Variants of a minibinder against UPF0102 protein Psta_2264

The target is UPF0102 protein Psta_2264, from Planctomycetota.

Target sequence: MAKRVNFPRRWWRTVRRWTASLLQPKSLGRRGEDAAALFLRARGYWIVARSYRTSLGEIDLVAVDGRTIVFVEVKTRVRSDHGQPFDAVHPDKQRRLTRLAAAYLKRHDLTRYASRFDIVSILWPGGRKQPLIEHLQHAFEARESRHTVG

Starting binder sequence: SKKEKAREALRSIMDNDGMTLEELKIIYENDPGLFIAFITIVAVGLILKPFGLSEKDERQFEEVKETVLEALSEYPELKDFKERFKEFVKN

The two are predicted to dock like this:
């Protein structure tokens, strides 16, 4: 006869939300997001959410690196850009992602932990099965809404 | 189906705000991917704890860790994942 281990209530609130997402029907994953998740897992990251959607927008991956919450934007490219930098995230999207991340941290009771925004760039040269992956940590700073400070 | 059995076990964990070793074993044996995903969430939750936890909460966390480790110990093919879990939740 199995003994039930009871969960602490405040702890379980966050964990339950993550767990509930596992029971939702899965949308077909994008090849780039699958590759990025595998890449990050191999480097010791723990992936807690994929394709997190709200009315504010979407976060491609949410990962944990030690005690840091990492919001990951996945960029898929078809051709190599010789000497060109990563595609930058437009300032308007940076502001949107900042609001999404803040809402995520509050909803999951994680506001006391450090967080950052990363880009994982996936390149499929010539349609090869093995992509080239570049990981830009701390790709941009959190961006506040524009308004006049009095 | 096997995947439905695993989902029912996970649903039971959610509905009862707690888990049994048997529920974890059912999840693993019927959907290993779902098992890994759930244990990942538990591991992260154990590290990113709420502030101001009581001694009762700490005992419950230890019971959660012990139950997960017991489940992981049932399956030799999970040896690497078990060691990764142990190392991650050490803090």
């Amino acid at each position: 006869m199995a003994k039930r281990v009871n969960f602490p209530r405040r702890w379980w609130r966050t964990v339950r939300r993550w767990t509930a997402s596992l029971l939702q029907p899965k949308s077909l994953g994008r090849r780039g997001e699958d590759a990025a998740a595998l890449f990050l897992r191999a480097r010791g990251y723990w992936i807690v959410a994929r394709s997190y959607r709200t009315s504010l927008g979407e976060i491609d991956l949410v990962a944990v690196d030690g005690r840091t919450i990492v919001f990951v934007e996945v960029k898929t490219r078809v051709r190599s850009d010789h000497g060109q930098p990563f595609d930058a995230v437009h300032p308007d999207k940076q502001r949107r992602l900042t609001r999404l991340a803040a809402a995520y941290l509050k909803r999951h009771d994680l506001t006391r932990y450090a967080s950052r925004f990363d880009i994982v760039s996936i390149l499929w040269p010539g349609g090869r099965k093995q992509p080239l992956i570049e990981h830009l940590q701390h790709a941009f700073e959190a961006r506040e809404s524009r308004h006049t400070v009095g | 189906s096997k995947k439905e059995k695993a989902r029912e076990a996970l649903r039971s964990i959610m509905d009862n705000d707690g888990m049994t070793l048997e529920e974890l074993k059912i999840i693993y044996e019927n959907d290993p991917g779902l098992f890994i995903a759930f244990i990942t969430i538990v591991a992260v939750g154990l590290i990113l704890k709420p502030f101001g936890l009581s001694e009762k909460d700490e005992r419950q966390f230890e019971e959660v860790k012990e139950t997960v480790l017991e489940a992981l110990s049932e399956y030799p093919e999970l040896k690497d994942f078990k060691e990764r879990f142990k190392e991650f939740v050490k803090n």

All structures and binding outcomes here are computed predictions, not measurements.

Q: How does a candidate with L10M in binder helix 1 and F61G in helix 4 compare with the start?

A: It ranks about the same, so the start remains the running best. M10 keeps target T19 and L23 but loses L22. G61 gives up the ring's packing against target P8 and W11, which suggests that this ring is dispensable.

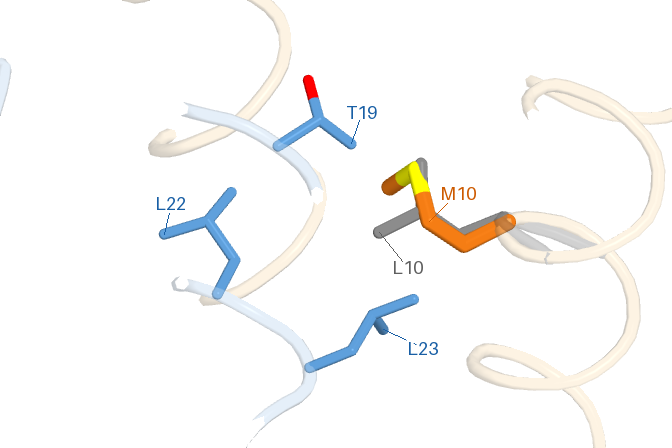
L10M beside target T19, L22 and L23, with the old side chain gray, the new one orange and target residues blue. Throughout, dashed lines are the polar contacts of just the one model drawn; some don't hold up in repeat predictions, and the text doesn't count them.

Q: What happens with M19W in the loop after helix 1 and I41W in helix 3?

A: Predicted binding is weaker, and neither change is kept. W19 preserves the backbone hydrogen bond with target V5, while W41 leaves target V15 and reaches V48 and H108. The bulky rings may fit poorly, but their effects cannot be separated.

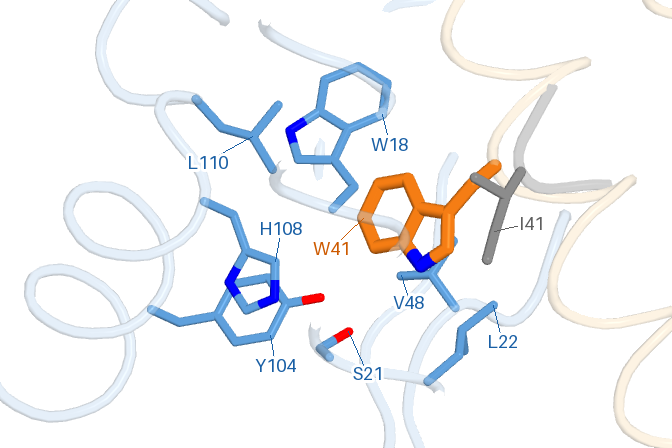
I41W among target W18, L22, V48 and H108.

Q: What if the same positions take M19I and I41P?

A: The rank is essentially unchanged, and the start stays. I19 retains the bond to target V5, as a backbone interaction can with different side chains. P41 exchanges target V15 for T19 and still touches W18 and L22.

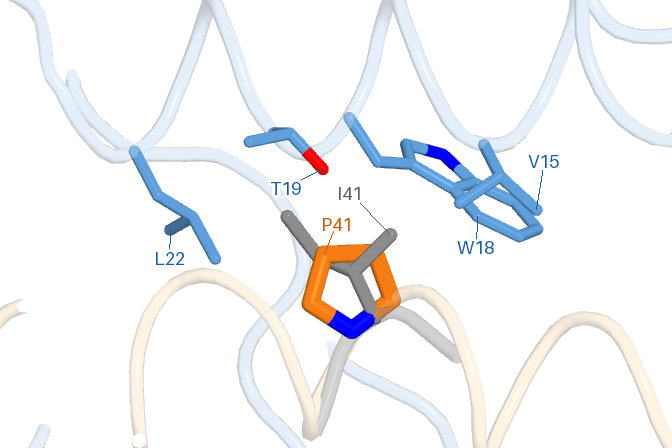
I41P with target V15, W18, T19 and L22.

Q: How do L53F, in the loop after helix 3, and F85H, in helix 5, fare?

A: They rank about level with the running best and are set aside. F53 settles against target R10 and W11, but binder P50 loses its contact with that arginine, possibly offsetting the gain. Position 85 only grazes target W46 with either side chain.

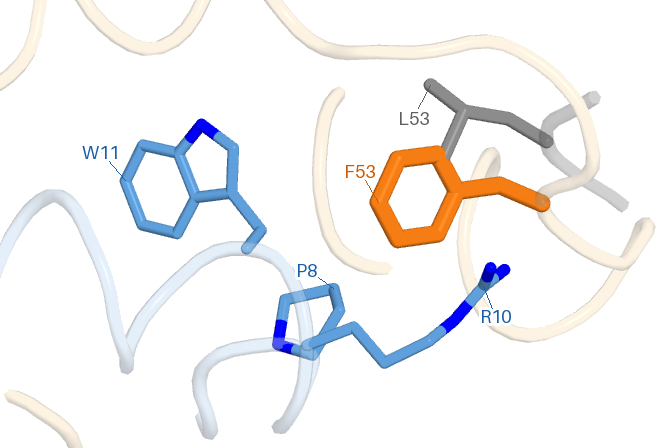
L53F near target P8, R10 and W11.

Q: What comes of S12A in helix 1 with E63T in helix 4?

A: Predicted binding is much the same, so the start is retained. Position 12 stays at the fringe of target R4. T63 rests on target V5 as the glutamate does, a contact that needs no charge.

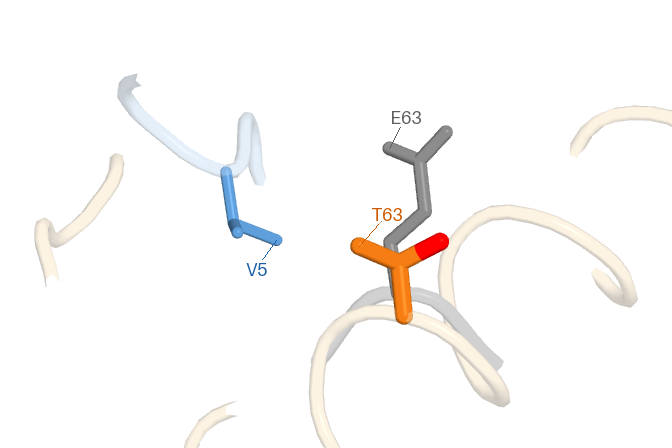
E63T next to target V5.

Q: Where does A37D in helix 3, paired with F61L in helix 4, rank?

A: It ranks higher and becomes the running best. D37 keeps the contact with target L22 and adds a salt bridge to target R41. L61 covers target P8 and W11 as the phenylalanine does, although binder Q60 loses its hydrogen bond to target N6. The new charge pair is a plausible cause, but it is not tested alone.

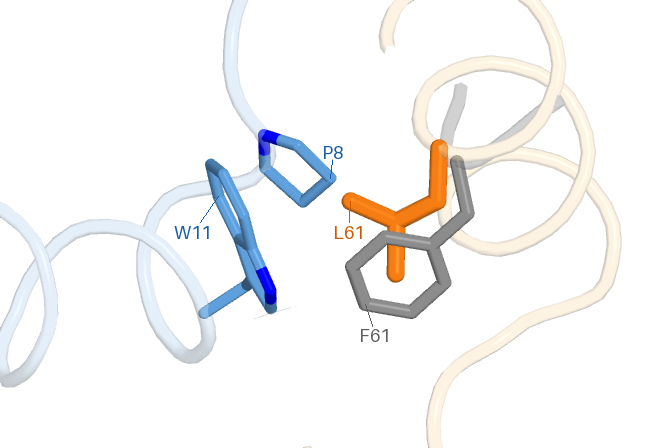
F61L against target P8 and W11.

Q: What is the effect of R11I in helix 1 and F81A in helix 5?

A: The candidate ranks lower and is dropped. I11 gains firmer contact with target L23, but A81 no longer holds against target W46. Removing an aromatic neighbor of that tryptophan may cost more than the isoleucine supplies.

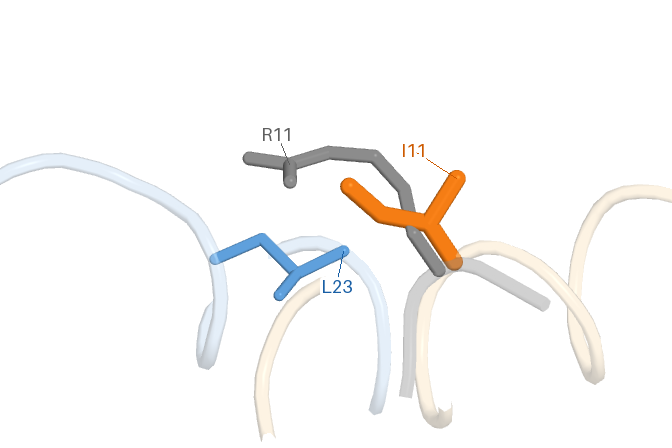
R11I beside target L23.

Q: How does the running best respond to M14I in helix 1 and D57E in helix 4?

A: Its rank hardly moves, and neither change is adopted. I14 loses target W12 and the hydrogen bond to target R16, but picks up L23 on the same target helix. E57 lies against target P8, like the aspartate.

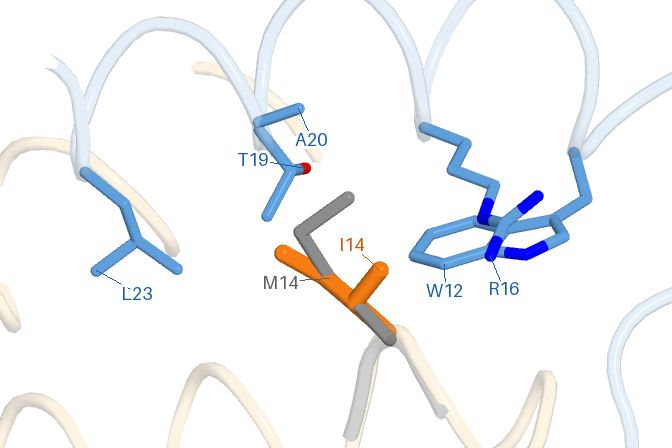
M14I with target W12, R16, T19, A20 and L23.

Q: What about D37F in helix 3 with P50Q in the following loop?

A: Weaker predicted binding rules this pair out. F37 reaches target I47, V48 and R50 but forfeits the salt bridge to R41. Q50 leaves target R10 and W11 for D109 and a hydrogen bond to T14. Either loss could outweigh the new contacts.

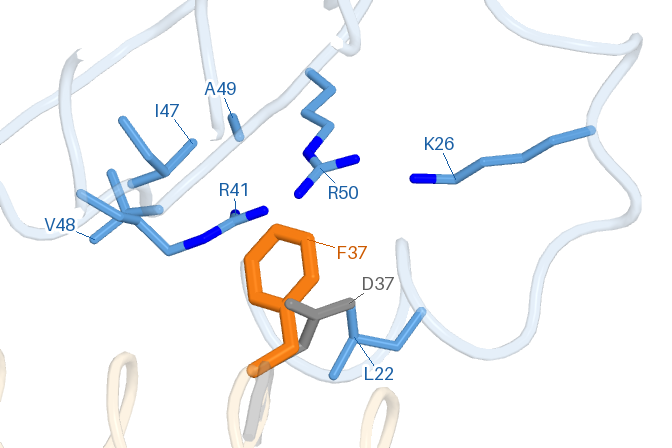
D37F among target L22, R41, I47, V48 and R50.

Q: How does a candidate with L61M in helix 4 and R84G in helix 5 do?

A: It ranks lower and is not kept. M61 still touches target P8 and W11, and binder R84 only skims the region around target W46 before its replacement, so the contacts explain little. Glycine may destabilize helix 5.

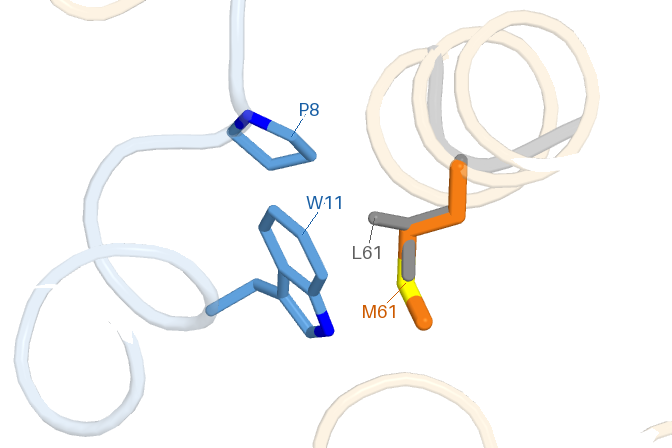
L61M beside target P8 and W11.

Q: What follows from F38K and G45W, both in helix 3?

A: The candidate ranks far lower and is discarded, with no reliable placement on the target. In the running best, F38 lies against target T19 and the G45 backbone hydrogen-bonds to target W11. Lysine may bury a charge, and tryptophan may block a close approach that glycine allows.

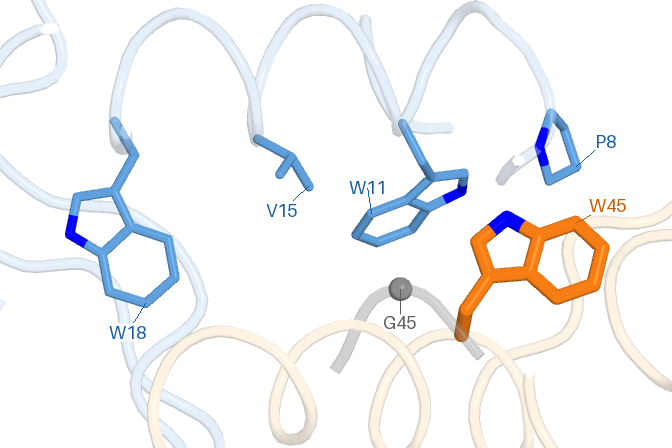
G45W with target P8, W11, V15 and W18.

Q: Where do M14W in helix 1 and F88V in helix 5 leave predicted binding?

A: It is weaker, so the running best stands. W14 gains a hydrogen bond to target T19 but loses target W12. The shorter V88 keeps target W46 without reaching G66. Either change could be responsible.

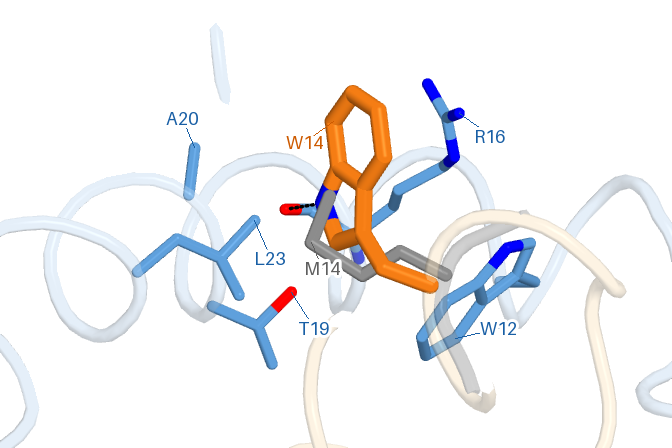
M14W near target W12, R16, T19, A20 and L23.

Q: What results from I47R in helix 3 and F88Y in helix 5?

A: Predicted binding is stronger, and both changes carry forward. Y88 preserves the ring's contacts with target W46 and G66 and adds a hydrogen bond to the G66 backbone. R47 still touches target R67, but loses its backbone hydrogen bond there and brings like charges together. Tyrosine therefore seems the likelier contributor.

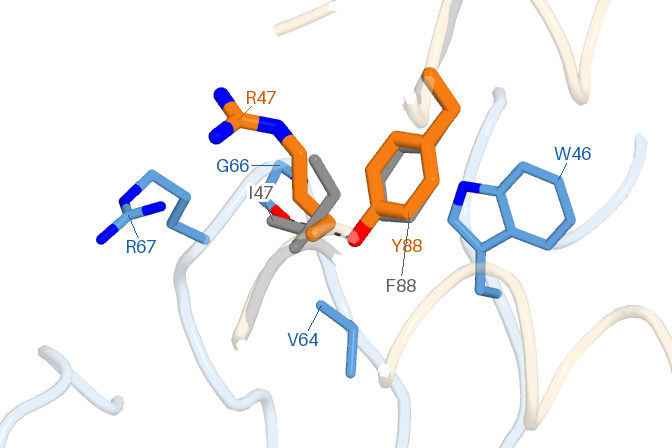
F88Y and I47R with target W46, V64, G66 and R67.

Q: How do G18S, in the loop after helix 1, and T40E, in helix 3, compare with that design?

A: Together they rank higher, giving a new running best. S18 adds a side-chain hydrogen bond to target R4 and touches N6. E40 keeps target W46 while forming a salt bridge to target R41 and a hydrogen bond to the backbone of target I47. Binder D37 now also pairs with target R50. Acids appear to suit this basic patch, though the serine may share the credit.

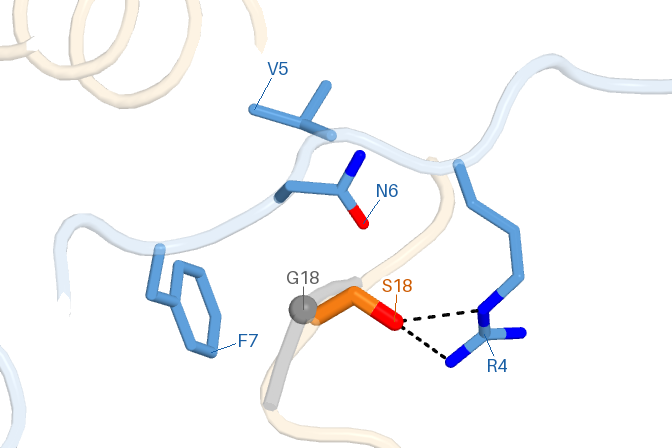
G18S alongside target R4, V5, N6 and F7.

Q: What happens with L10G in helix 1 and E40R in helix 3?

A: Predicted binding is far weaker, and both are rejected. G10 gives up the leucine's packing against target T19, L22 and L23. R40 puts a positive charge beside target R41 in place of a salt bridge, and binder D37 loses target R50. Lost packing and repulsion probably both contribute.

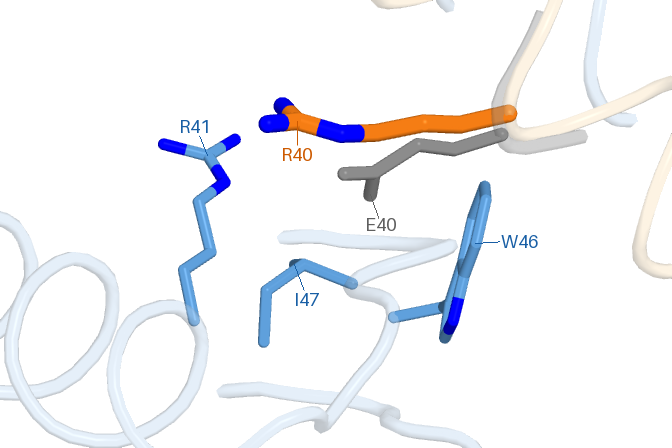
E40R beside target R41, W46 and I47.

Q: How does I36E in helix 3 fare alongside Y88F in helix 5?

A: The pair ranks lower and is left behind. Position 36 makes only glancing contact with target R41, even as an acid. F88 keeps target W46 and G66 but cannot hydrogen-bond to the G66 backbone, which supports a role for the tyrosine hydroxyl.

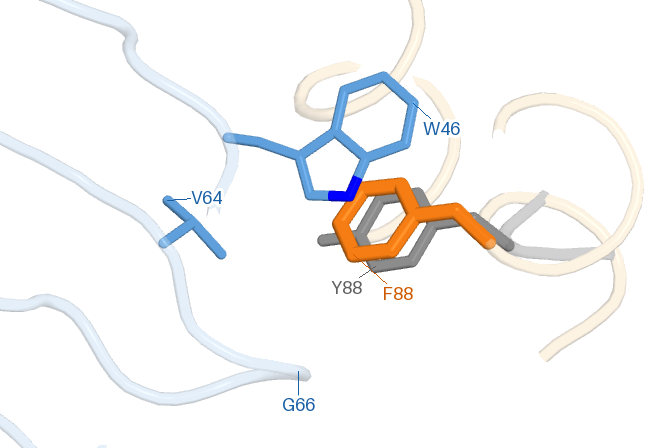
Y88F near target W46, V64 and G66.

Q: What do E22H in helix 2 and Y88H in helix 5 produce?

A: This candidate ranks far lower, and the running best is unchanged. Position 22 remains marginal to target A2. H88 hydrogen-bonds to target W46 but loses G66, while binder D37 loses its salt bridge to target R50. Histidine may be too short to stand in for tyrosine, though E22H could also matter.

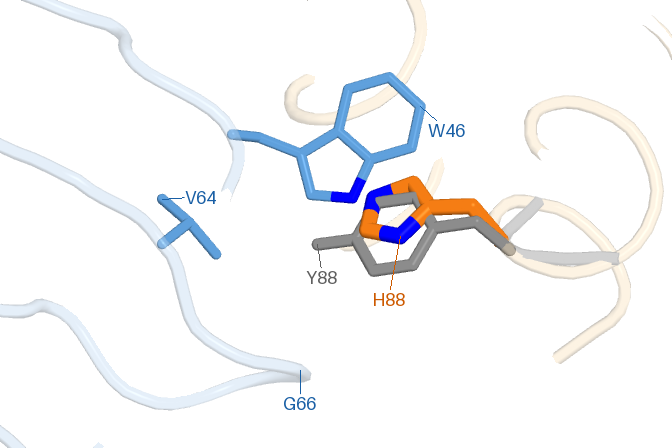
Y88H with target W46, V64 and G66.

The best design overall carries G18S, A37D, T40E, I47R, F61L and F88Y, and it ranks far higher than the start.

Final binder sequence: SKKEKAREALRSIMDNDSMTLEELKIIYENDPGLFIDFIEIVAVGLRLKPFGLSEKDERQLEEVKETVLEALSEYPELKDFKERFKEYVKN

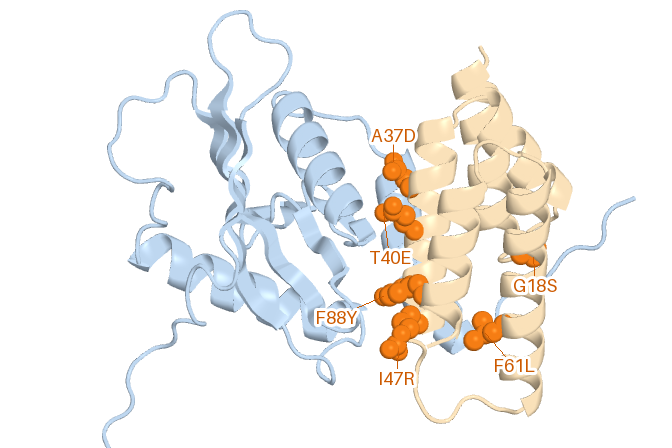
The final complex, with the target pale blue, the binder pale orange and side chains that differ from the start as orange spheres.

The predictions favor a broad nonpolar contact surface with well-placed polar partners. Binder L10, M14, F38 and I41 lie along the target helix spanning W12 to L23, V44 meets target W18 and W46, and a small G45 sits close to target W11. The binder loop at positions 17 to 19 bonds to the backbone of target V5 and F7, with serine at 18 engaging target R4. The higher-ranking designs add acids at 37 and 40, facing the basic patch of target R41 and R50, and tyrosine at 88, which combines packing on target W46 with a hydrogen bond to G66. Binder positions 12, 57, 61 and 63 appear more forgiving.

The predictions disfavor candidates with a positive charge at binder position 38 or 40, tryptophan at 14, 41 or 45, phenylalanine in place of D37, smaller replacements for Y88, or side chains stripped away at 10, 81 or 84. Because the changes come in pairs, each of these single-position preferences is an inference.